A minibinder for a PEP-utilising enzyme domain

The starting design was a 68-residue minibinder set against a PEP-utilising enzyme C-terminal domain-containing protein, of which the target sequence may represent a single domain. All structures and binding outcomes described here were computed, and none was measured.

Target sequence: MRTVWEAEHFARLLEEEGLHRDRDFKVWAMAEVPSIAFMVEEFSQYFDGFSIGSNDLTQLVLGVDRDNDFLVRINPKYFDEREAPVLKAIYEIIKRAHKMGRTVSICGQGPSVYPQLVEFLVRAGIDSISVNPDAVLQTRVLVASAELKLLRERIDAIYHALYKQDEASEFHDILKKVFGGVRY

Starting design: RRVLVHDNNAAPFVLDPDDAGKPRLEPDPNSDAVLDDDDADDPNTELILILGWDGPRLTAYARWQPRR

A model of the two together, with the target as the first chain:
């Protein structure tokens, strides 16, 4: 989808076909054009979620064509979905869709091969990752690794918060105010 | 929340005008991929229709997916 009026037009076509969004039938927009990243709330009126086409989004955000041998030879980063503007677009789609109560999926080869991209997606709050059948198991391993890393960080943060509460014990406060601290 | 990881198997559809010029969603004749009828009876799945563009054409993919 490129524009909100395309989304509105498609909603009328579904209505004419007798296809209505409900608990058993969801309609998603493919998010591969940067325009979706700017208009997420408006698109969310017509869709239950978004599927990010990571390869096409990368090319359009960076203004490149993967068939351009010149740019490929200069720097392969022109086609790398881990570039900051691409990650920013993905992030904005996720956060703004979630604010509207919508889900975000991503599809493409990047999530199956780049552990850092998977970690970014997990931390950003991606709802699902769609890959080729032969990459499903590998991608699940990467996702599990990222989720465990995030869980460990949250547990450490909770532990640190509890430890700080203990450090502020009344006994130590009294000693600090009266004697300037504890001396061994 | 756990992140769902699944295959991208989907039944492609194309939007072609009918004899009256109205757009219609038809299975892509160039693909062998079809929706699995066994999933239609699974209460823990939902049907997802994903809409995009391929040049001047509206494209669609349909698949069964586990509920979140």
């Amino acid at each position: 989808m490129r524009t909100v009026w395309e989304a509105e037009h498609f909603a009328r076509l579904l209505e004419e076909e007798g296809l209505h969004r409900d608990r058993d039938f969801k309609v998603w927009a493919m998010a591969e054009v940067p325009s979706i990243a700017f208009m997420v709330e408006e698109f969310s009126q017509y869709f239950d979620g978004f599927s990010i086409g990571s390869n096409d989004l990368t090319q359009l955000v960076l203004g490149v064509d993967r068939d351009n041998d010149f740019l490929v030879r200069i720097n392969p980063k022109y086609f790398d979905e881990r570039e900051a503007p691409v990650l920013k677009a993905i992030y904005e789609i996720i956060k703004r869709a979630h604010k509207m109560g919508r889900t975000v999926s991503i599809c493409g080869q990047g999530p199956s091969v780049y552990p850092q991209l998977v970690e970014f997606l997990v931390r950003a709050g991606i709802d699902s990752i769609s890959v080729n059948p032969d990459a499903v198991l590998q991608t699940r391993v990467l996702v599990a690794s990222a989720e465990l890393k995030l869980l460990r960080e949250r547990i450490d943060a909770i532990y640190h918060a509890l430890y700080k509460q203990d450090e502020a014990s009344e006994f130590h406060d009294i000693l600090k105010k009266v004697f300037g601290g504890v001396r061994y | 929340r756990r992140v769902l990881v699944h295959d991208n198997n989907a039944a492609p559809f194309v939007l072609d005008p009918d004899d009256a010029g109205k757009p219609r969603l038809e299975p892509d004749p160039n693909s062998d991929a079809v929706l699995d009828d066994d999933d239609a009876d699974d209460p823990n799945t939902e049907l997802i229709l994903i809409l995009g563009w391929d040049g001047p054409r509206l494209t669609a993919y349909a698949r069964w997916q586990p509920r979140r």

The binder sat on the target by pairing two of its strands with target strands. Its first strand and the adjoining loop, from Leu4 to Asn8, made backbone hydrogen bonds to target Asp127, Ile129 and Val131. Its fourth strand, through Leu47, Leu49 and Leu51, did the same with target Asp24, Lys26, Trp28 and Met30. Nearby binder side chains rested on the target helix bearing Phe10 and Leu13, while the binder's terminal Arg67 and Arg68 formed salt bridges with target Asp24 and Asp127. Each mutant was compared with the working design, meaning the best sequence up to that point.

With L47M and L49I included, the binder was predicted to underperform the starting design. Both new residues in the fourth strand kept their backbone hydrogen bonds and still lay against target Phe25. Elsewhere, binder Ile50 reached target Ser51, and binder Arg67 stopped packing against target Arg23. Flexible methionine or beta-branched isoleucine may have fitted around Phe25 less well than leucine, but their effects could not be separated. Neither was kept.

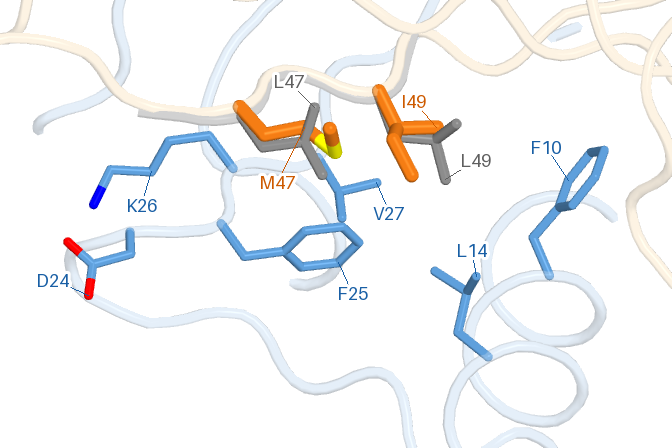
L47M and L49I beside target Phe10, Leu14 and Asp24 to Val27, with old side chains in gray, new ones in orange and target residues in blue. These views use one predicted model apiece and draw its polar contacts as dashes; the discussion ignores those that don't recur across predictions.

With L15F introduced, the predicted affinity for the target rose. Leu15, in the binder's second strand, had only grazed target Leu13, whereas phenylalanine lay against both Leu13 and Phe10 of the target helix. The backbone of binder Leu25 also gained a hydrogen bond to target Glu17. The larger ring probably spanned a gap to this nonpolar surface that leucine could not fill. This mutant became the working design.

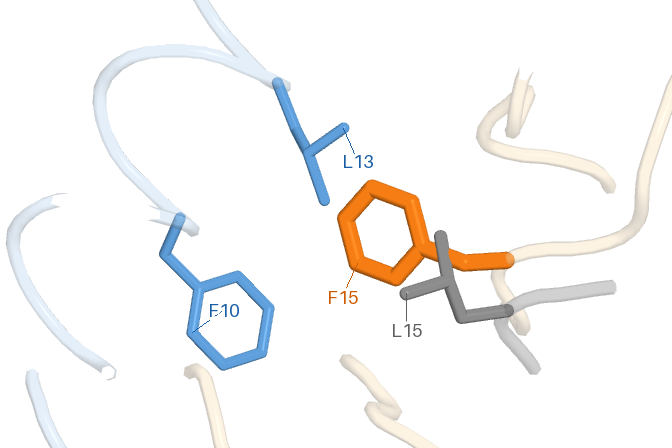
L15F with target Phe10 and Leu13.

The complex bearing L47N and R67W was predicted to be far looser than that of the working design. Binder Leu47 had covered target Phe25, and binder Arg67 had paired with target Asp24 while hydrogen bonding to the backbone of target Arg23. The mutant could not be placed reliably on the target, so its contacts were unknown. A polar amide is a poor substitute for leucine against an aromatic ring, and tryptophan cannot form a salt bridge, so either mutation could have contributed. Both were discarded.

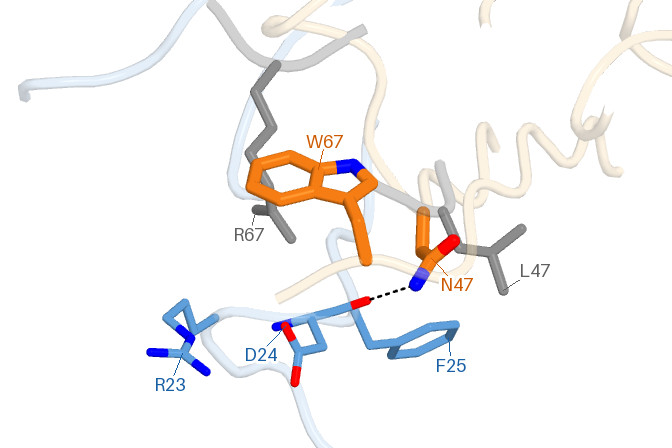
L47N and R67W with target Arg23, Asp24 and Phe25.

For W53F with Q65L, the computed verdict was improved binding. Binder Trp53 had touched target Arg2 and Glu6, and the smaller phenylalanine kept these neighbors while adding target Met1 and Phe10. In the fifth strand, binder Leu65 met target Trp28 as glutamine had, but with a wholly nonpolar side chain. The backbones of binder Asp7 and Gly55 gained hydrogen bonds to target Ser130 and Arg2, respectively, while binder Asn8 and Leu51 lost some packing. A better seated ring, a more hydrophobic partner for Trp28, or both could explain the gain. The pair was carried forward.

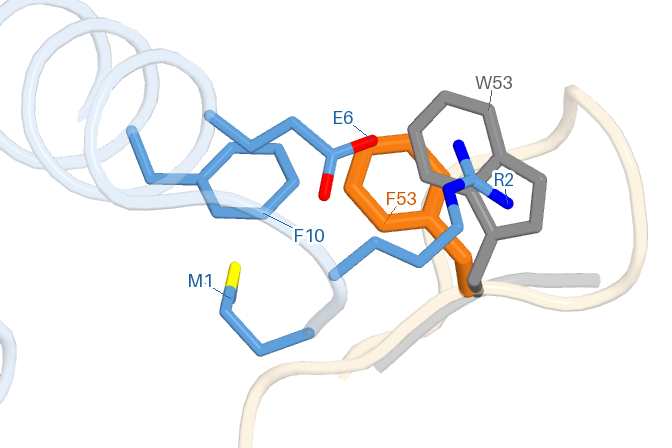
W53F with target Met1, Arg2, Glu6 and Phe10.

The H6T mutant's modelled engagement with the target remained steady. Threonine preserved the first strand's backbone bonds to target Ile129 and Val131, and it hydrogen bonded to target Ser130, against which histidine had packed. Binder Asp7 meanwhile lost its own bond to that serine, and binder Glu46 lost its packing against target Lys26. The exchange appeared to be roughly even, and His6 stayed in the working design.

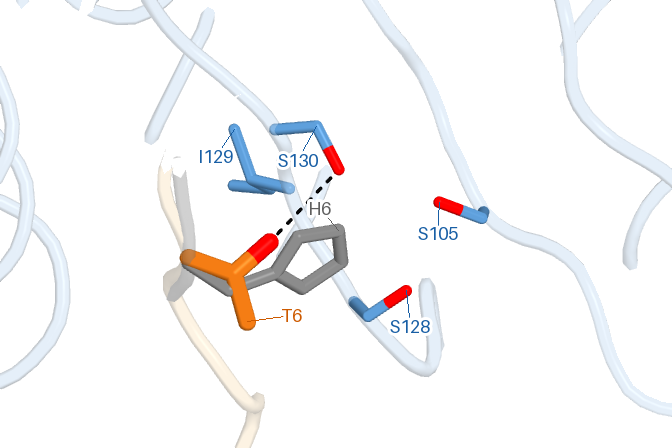
H6T with target Ser105, Ser128, Ile129 and Ser130.

When L58P was applied, predicted binding went up. Binder residue 58, in the fifth strand, lay against target Phe10 both as leucine and as proline, so the contacts did not explain the result. Proline restricts the backbone and may have steadied the local shape of the binder, though that is only an inference. The mutation joined the working design.

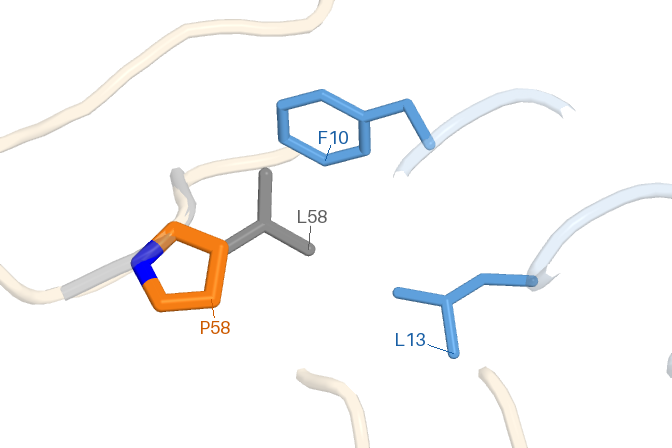
L58P with target Phe10 and Leu13.

With R1K included, the binder was expected to track the working design closely. Arginine and lysine at the binder's amino terminus each made only glancing contact with target Glu147. Exchanging one positive side chain for another at so peripheral a site presumably changed little, and the mutation was not kept.

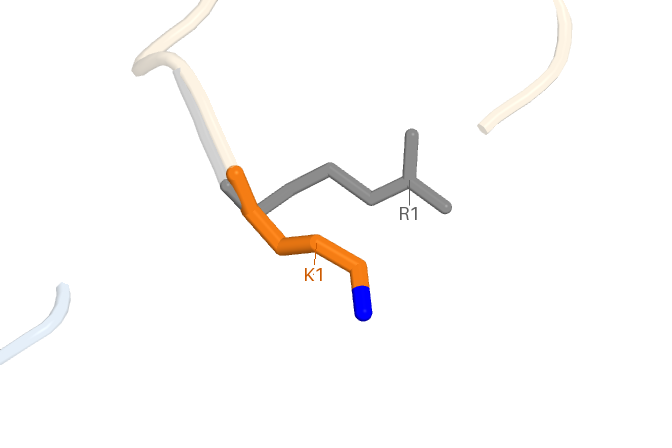
R1K, with no target residue near enough to be drawn.

On introduction of R24Y, the computed affinity held steady. Arg24, in the binder's third strand, had bonded to target Glu17 through its backbone, whereas tyrosine packed against that glutamate. One modest contact seemed to have replaced another, and the working design retained arginine.

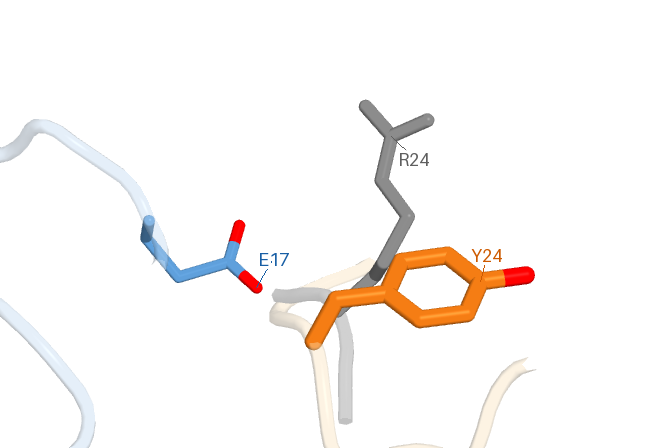
R24Y with target Glu17.

The complex formed with I48H and L49V was modelled as looser than that of the working design. Binder His48 still lay against target Lys26 and Trp28 and added a hydrogen bond to the latter, while binder Val49 kept the strand pairing and the contact with target Phe25. Binder Ile50 reached target Ser51, but binder Leu65 lost touch with Trp28. The new hydrogen bond may have been poor compensation for nonpolar cover on the tryptophan. Valine also shared its beta branch with the isoleucine tried earlier at position 49, which suggested a preference for leucine, although neither was tested alone. The pair was set aside.

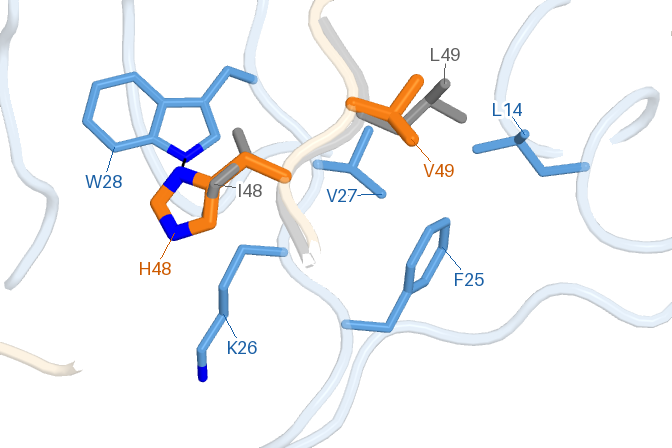
I48H and L49V with target Leu14, Phe25, Lys26, Val27 and Trp28.

For G52N with R68M, the predicted verdict was unchanged binding. Binder Gly52 had only brushed the target, whereas asparagine rested on target Met30. Binder Met68 gave up arginine's salt bridge and hydrogen bond to target Asp127, but stayed against that residue and also reached target Trp28. Elsewhere, binder Lys22 paired with target Glu16, the hydrogen bonding to target Arg2 shifted from binder Gly55 to Phe53 and Asp54, and binder Leu51 left target Phe10. Gains and losses plausibly cancelled, and neither mutation was adopted.

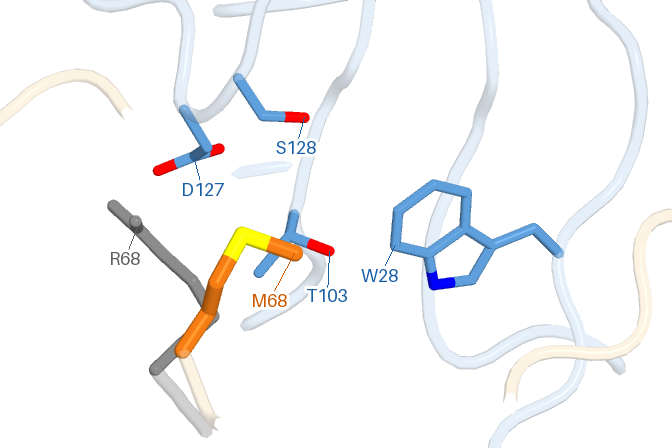
R68M with target Trp28, Thr103, Asp127 and Ser128.

The E46D mutant's engagement with the target was predicted to stay level. Glu46, in the binder's fourth strand, had lain against target Asp24 and Lys26. The shorter aspartate kept the lysine contact but placed its negative charge near that of Asp24, and binder Arg67 lost its hydrogen bond to the backbone of target Arg23. These changes apparently cost little at the edge of the strand pairing. Glutamate was retained.

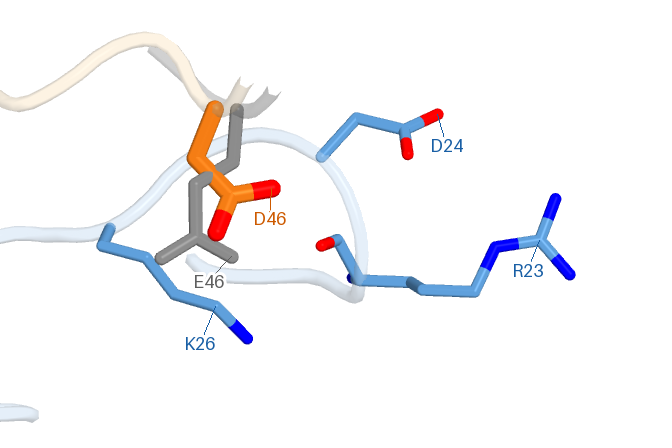
E46D with target Arg23, Asp24 and Lys26.

When F53Y was applied, computed binding stayed flat. Tyrosine met target Met1, Glu6 and Phe10 just as phenylalanine had, and its hydroxyl gained no hydrogen bond to the target. The ring common to both residues probably supplied what mattered, and the binder kept Phe53.

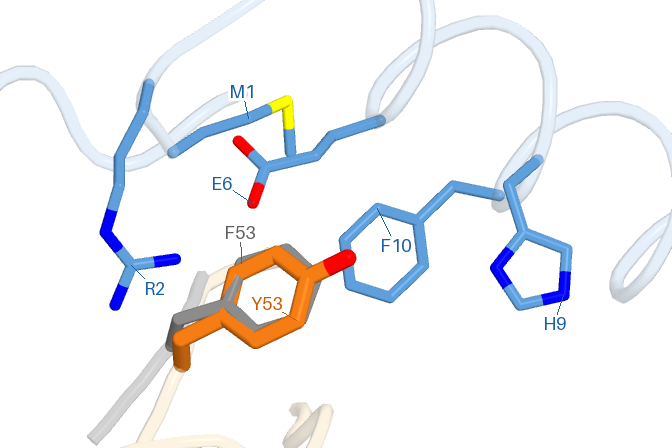
F53Y with target Met1, Arg2, Glu6, His9 and Phe10.

With L47F and R68N included, the binder was predicted to fall short of the working design. Binder Phe47 preserved the backbone bonds and the contact with target Phe25, although neighboring binder Glu46 came away from target Asp24. Binder Asn68 lost the salt bridge and hydrogen bond to target Asp127 and scarcely reached that residue or target Thr103. Unlike the earlier methionine, it offered no new packing in return. That loss, the extra bulk at position 47, or both may have been responsible, and the pair was dropped.

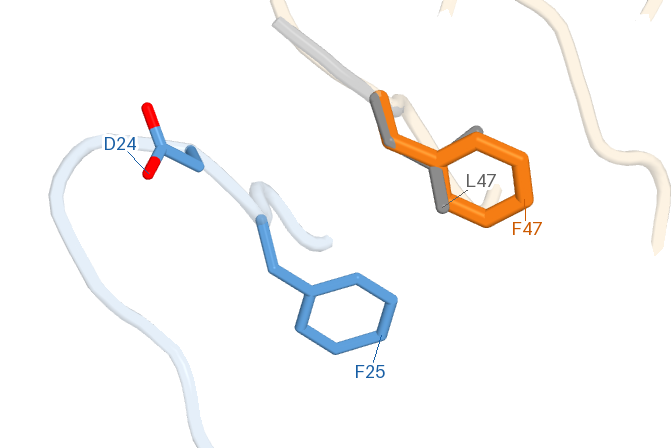
L47F with target Asp24 and Phe25.

With P12R and E26R introduced, the predicted affinity rose. These positions, in the binder's second and third strands, made no lasting contact with the target before or after mutation, and the only interface change was the loss of the hydrogen bond from binder Gly55 to target Arg2. The contacts therefore left the gain unexplained. Removing a strand proline or reducing the binder's net negative charge might have helped indirectly. Both mutations entered the working design.

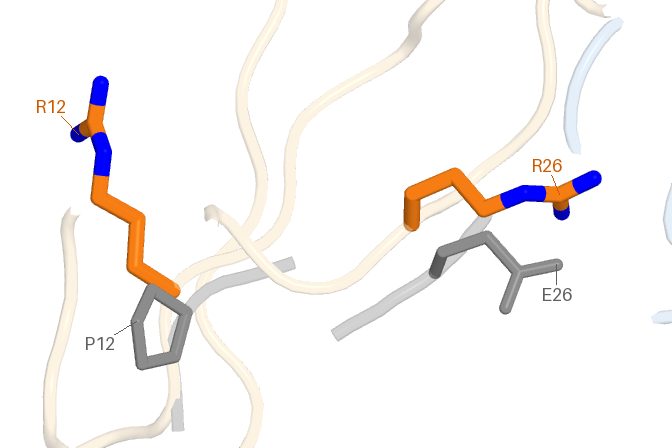
P12R and E26R, with no target residue near enough to be drawn.

The complex bearing G52N and L65P was computed to be far looser than that of the working design. Binder Asn52 again rested on target Met30, but binder Pro65 lost leucine's contact with target Trp28. Among other shifts, binder Ile48 left target Lys26, binder Leu51 left target Phe10, and binder Asp54 approached the like charge of target Glu32. Because G52N had been tolerated alongside R68M, proline was the likelier cause, though it was not tested alone. Lacking a backbone NH, it may have disrupted the fifth strand at a point less accommodating than position 58. Neither mutation was kept.

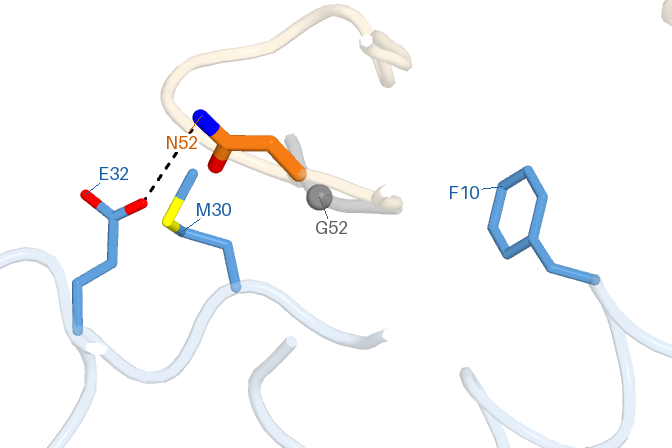
G52N with target Phe10, Met30 and Glu32.

The best design overall carried P12R, L15F, E26R, W53F, L58P and Q65L. It was predicted to bind far better than the starting design, and its interface was modelled with confidence.

Final design: RRVLVHDNNAARFVFDPDDAGKPRLRPDPNSDAVLDDDDADDPNTELILILGFDGPRPTAYARWLPRR

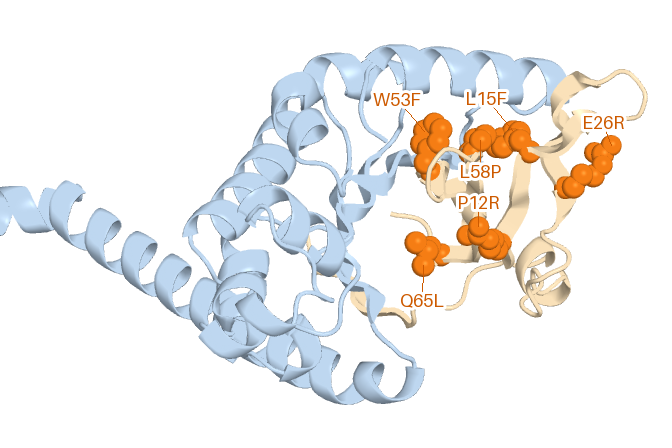
The whole final complex, with the target in pale blue, the binder in pale orange and side chains that differ from the start as orange spheres.

The predictions favored a binder that paired its backbone with both target strands, using residues 4 to 8 against target Asp127 to Val131 and residues 47 to 51 against target Asp24 to Met30, and surrounded that pairing with nonpolar side chains. Binder Val3 and Val5, never varied, lay against the target helix bearing Val143. Around target Phe10 and Leu13, the favored binder residues were phenylalanine at 15, phenylalanine or tyrosine at 53, and proline at 58. Target Phe25 was best served by binder leucines at 47 and 49, and target Trp28 by binder Ile48, Ile50 and Leu65. At the rim, binder arginines at 67 and 68 met target aspartates, although methionine at 68 was tolerated in one pair. Arginines at binder positions 12 and 26 were favored together without steady target contact, while the mutations tried at 1, 6, 24 and 46 made little difference. On the evidence of paired mutations only, the predictions argued against replacing the leucines at 47 and 49, placing a polar residue at 48, giving up a terminal salt bridge without new packing in return, and putting proline at 65.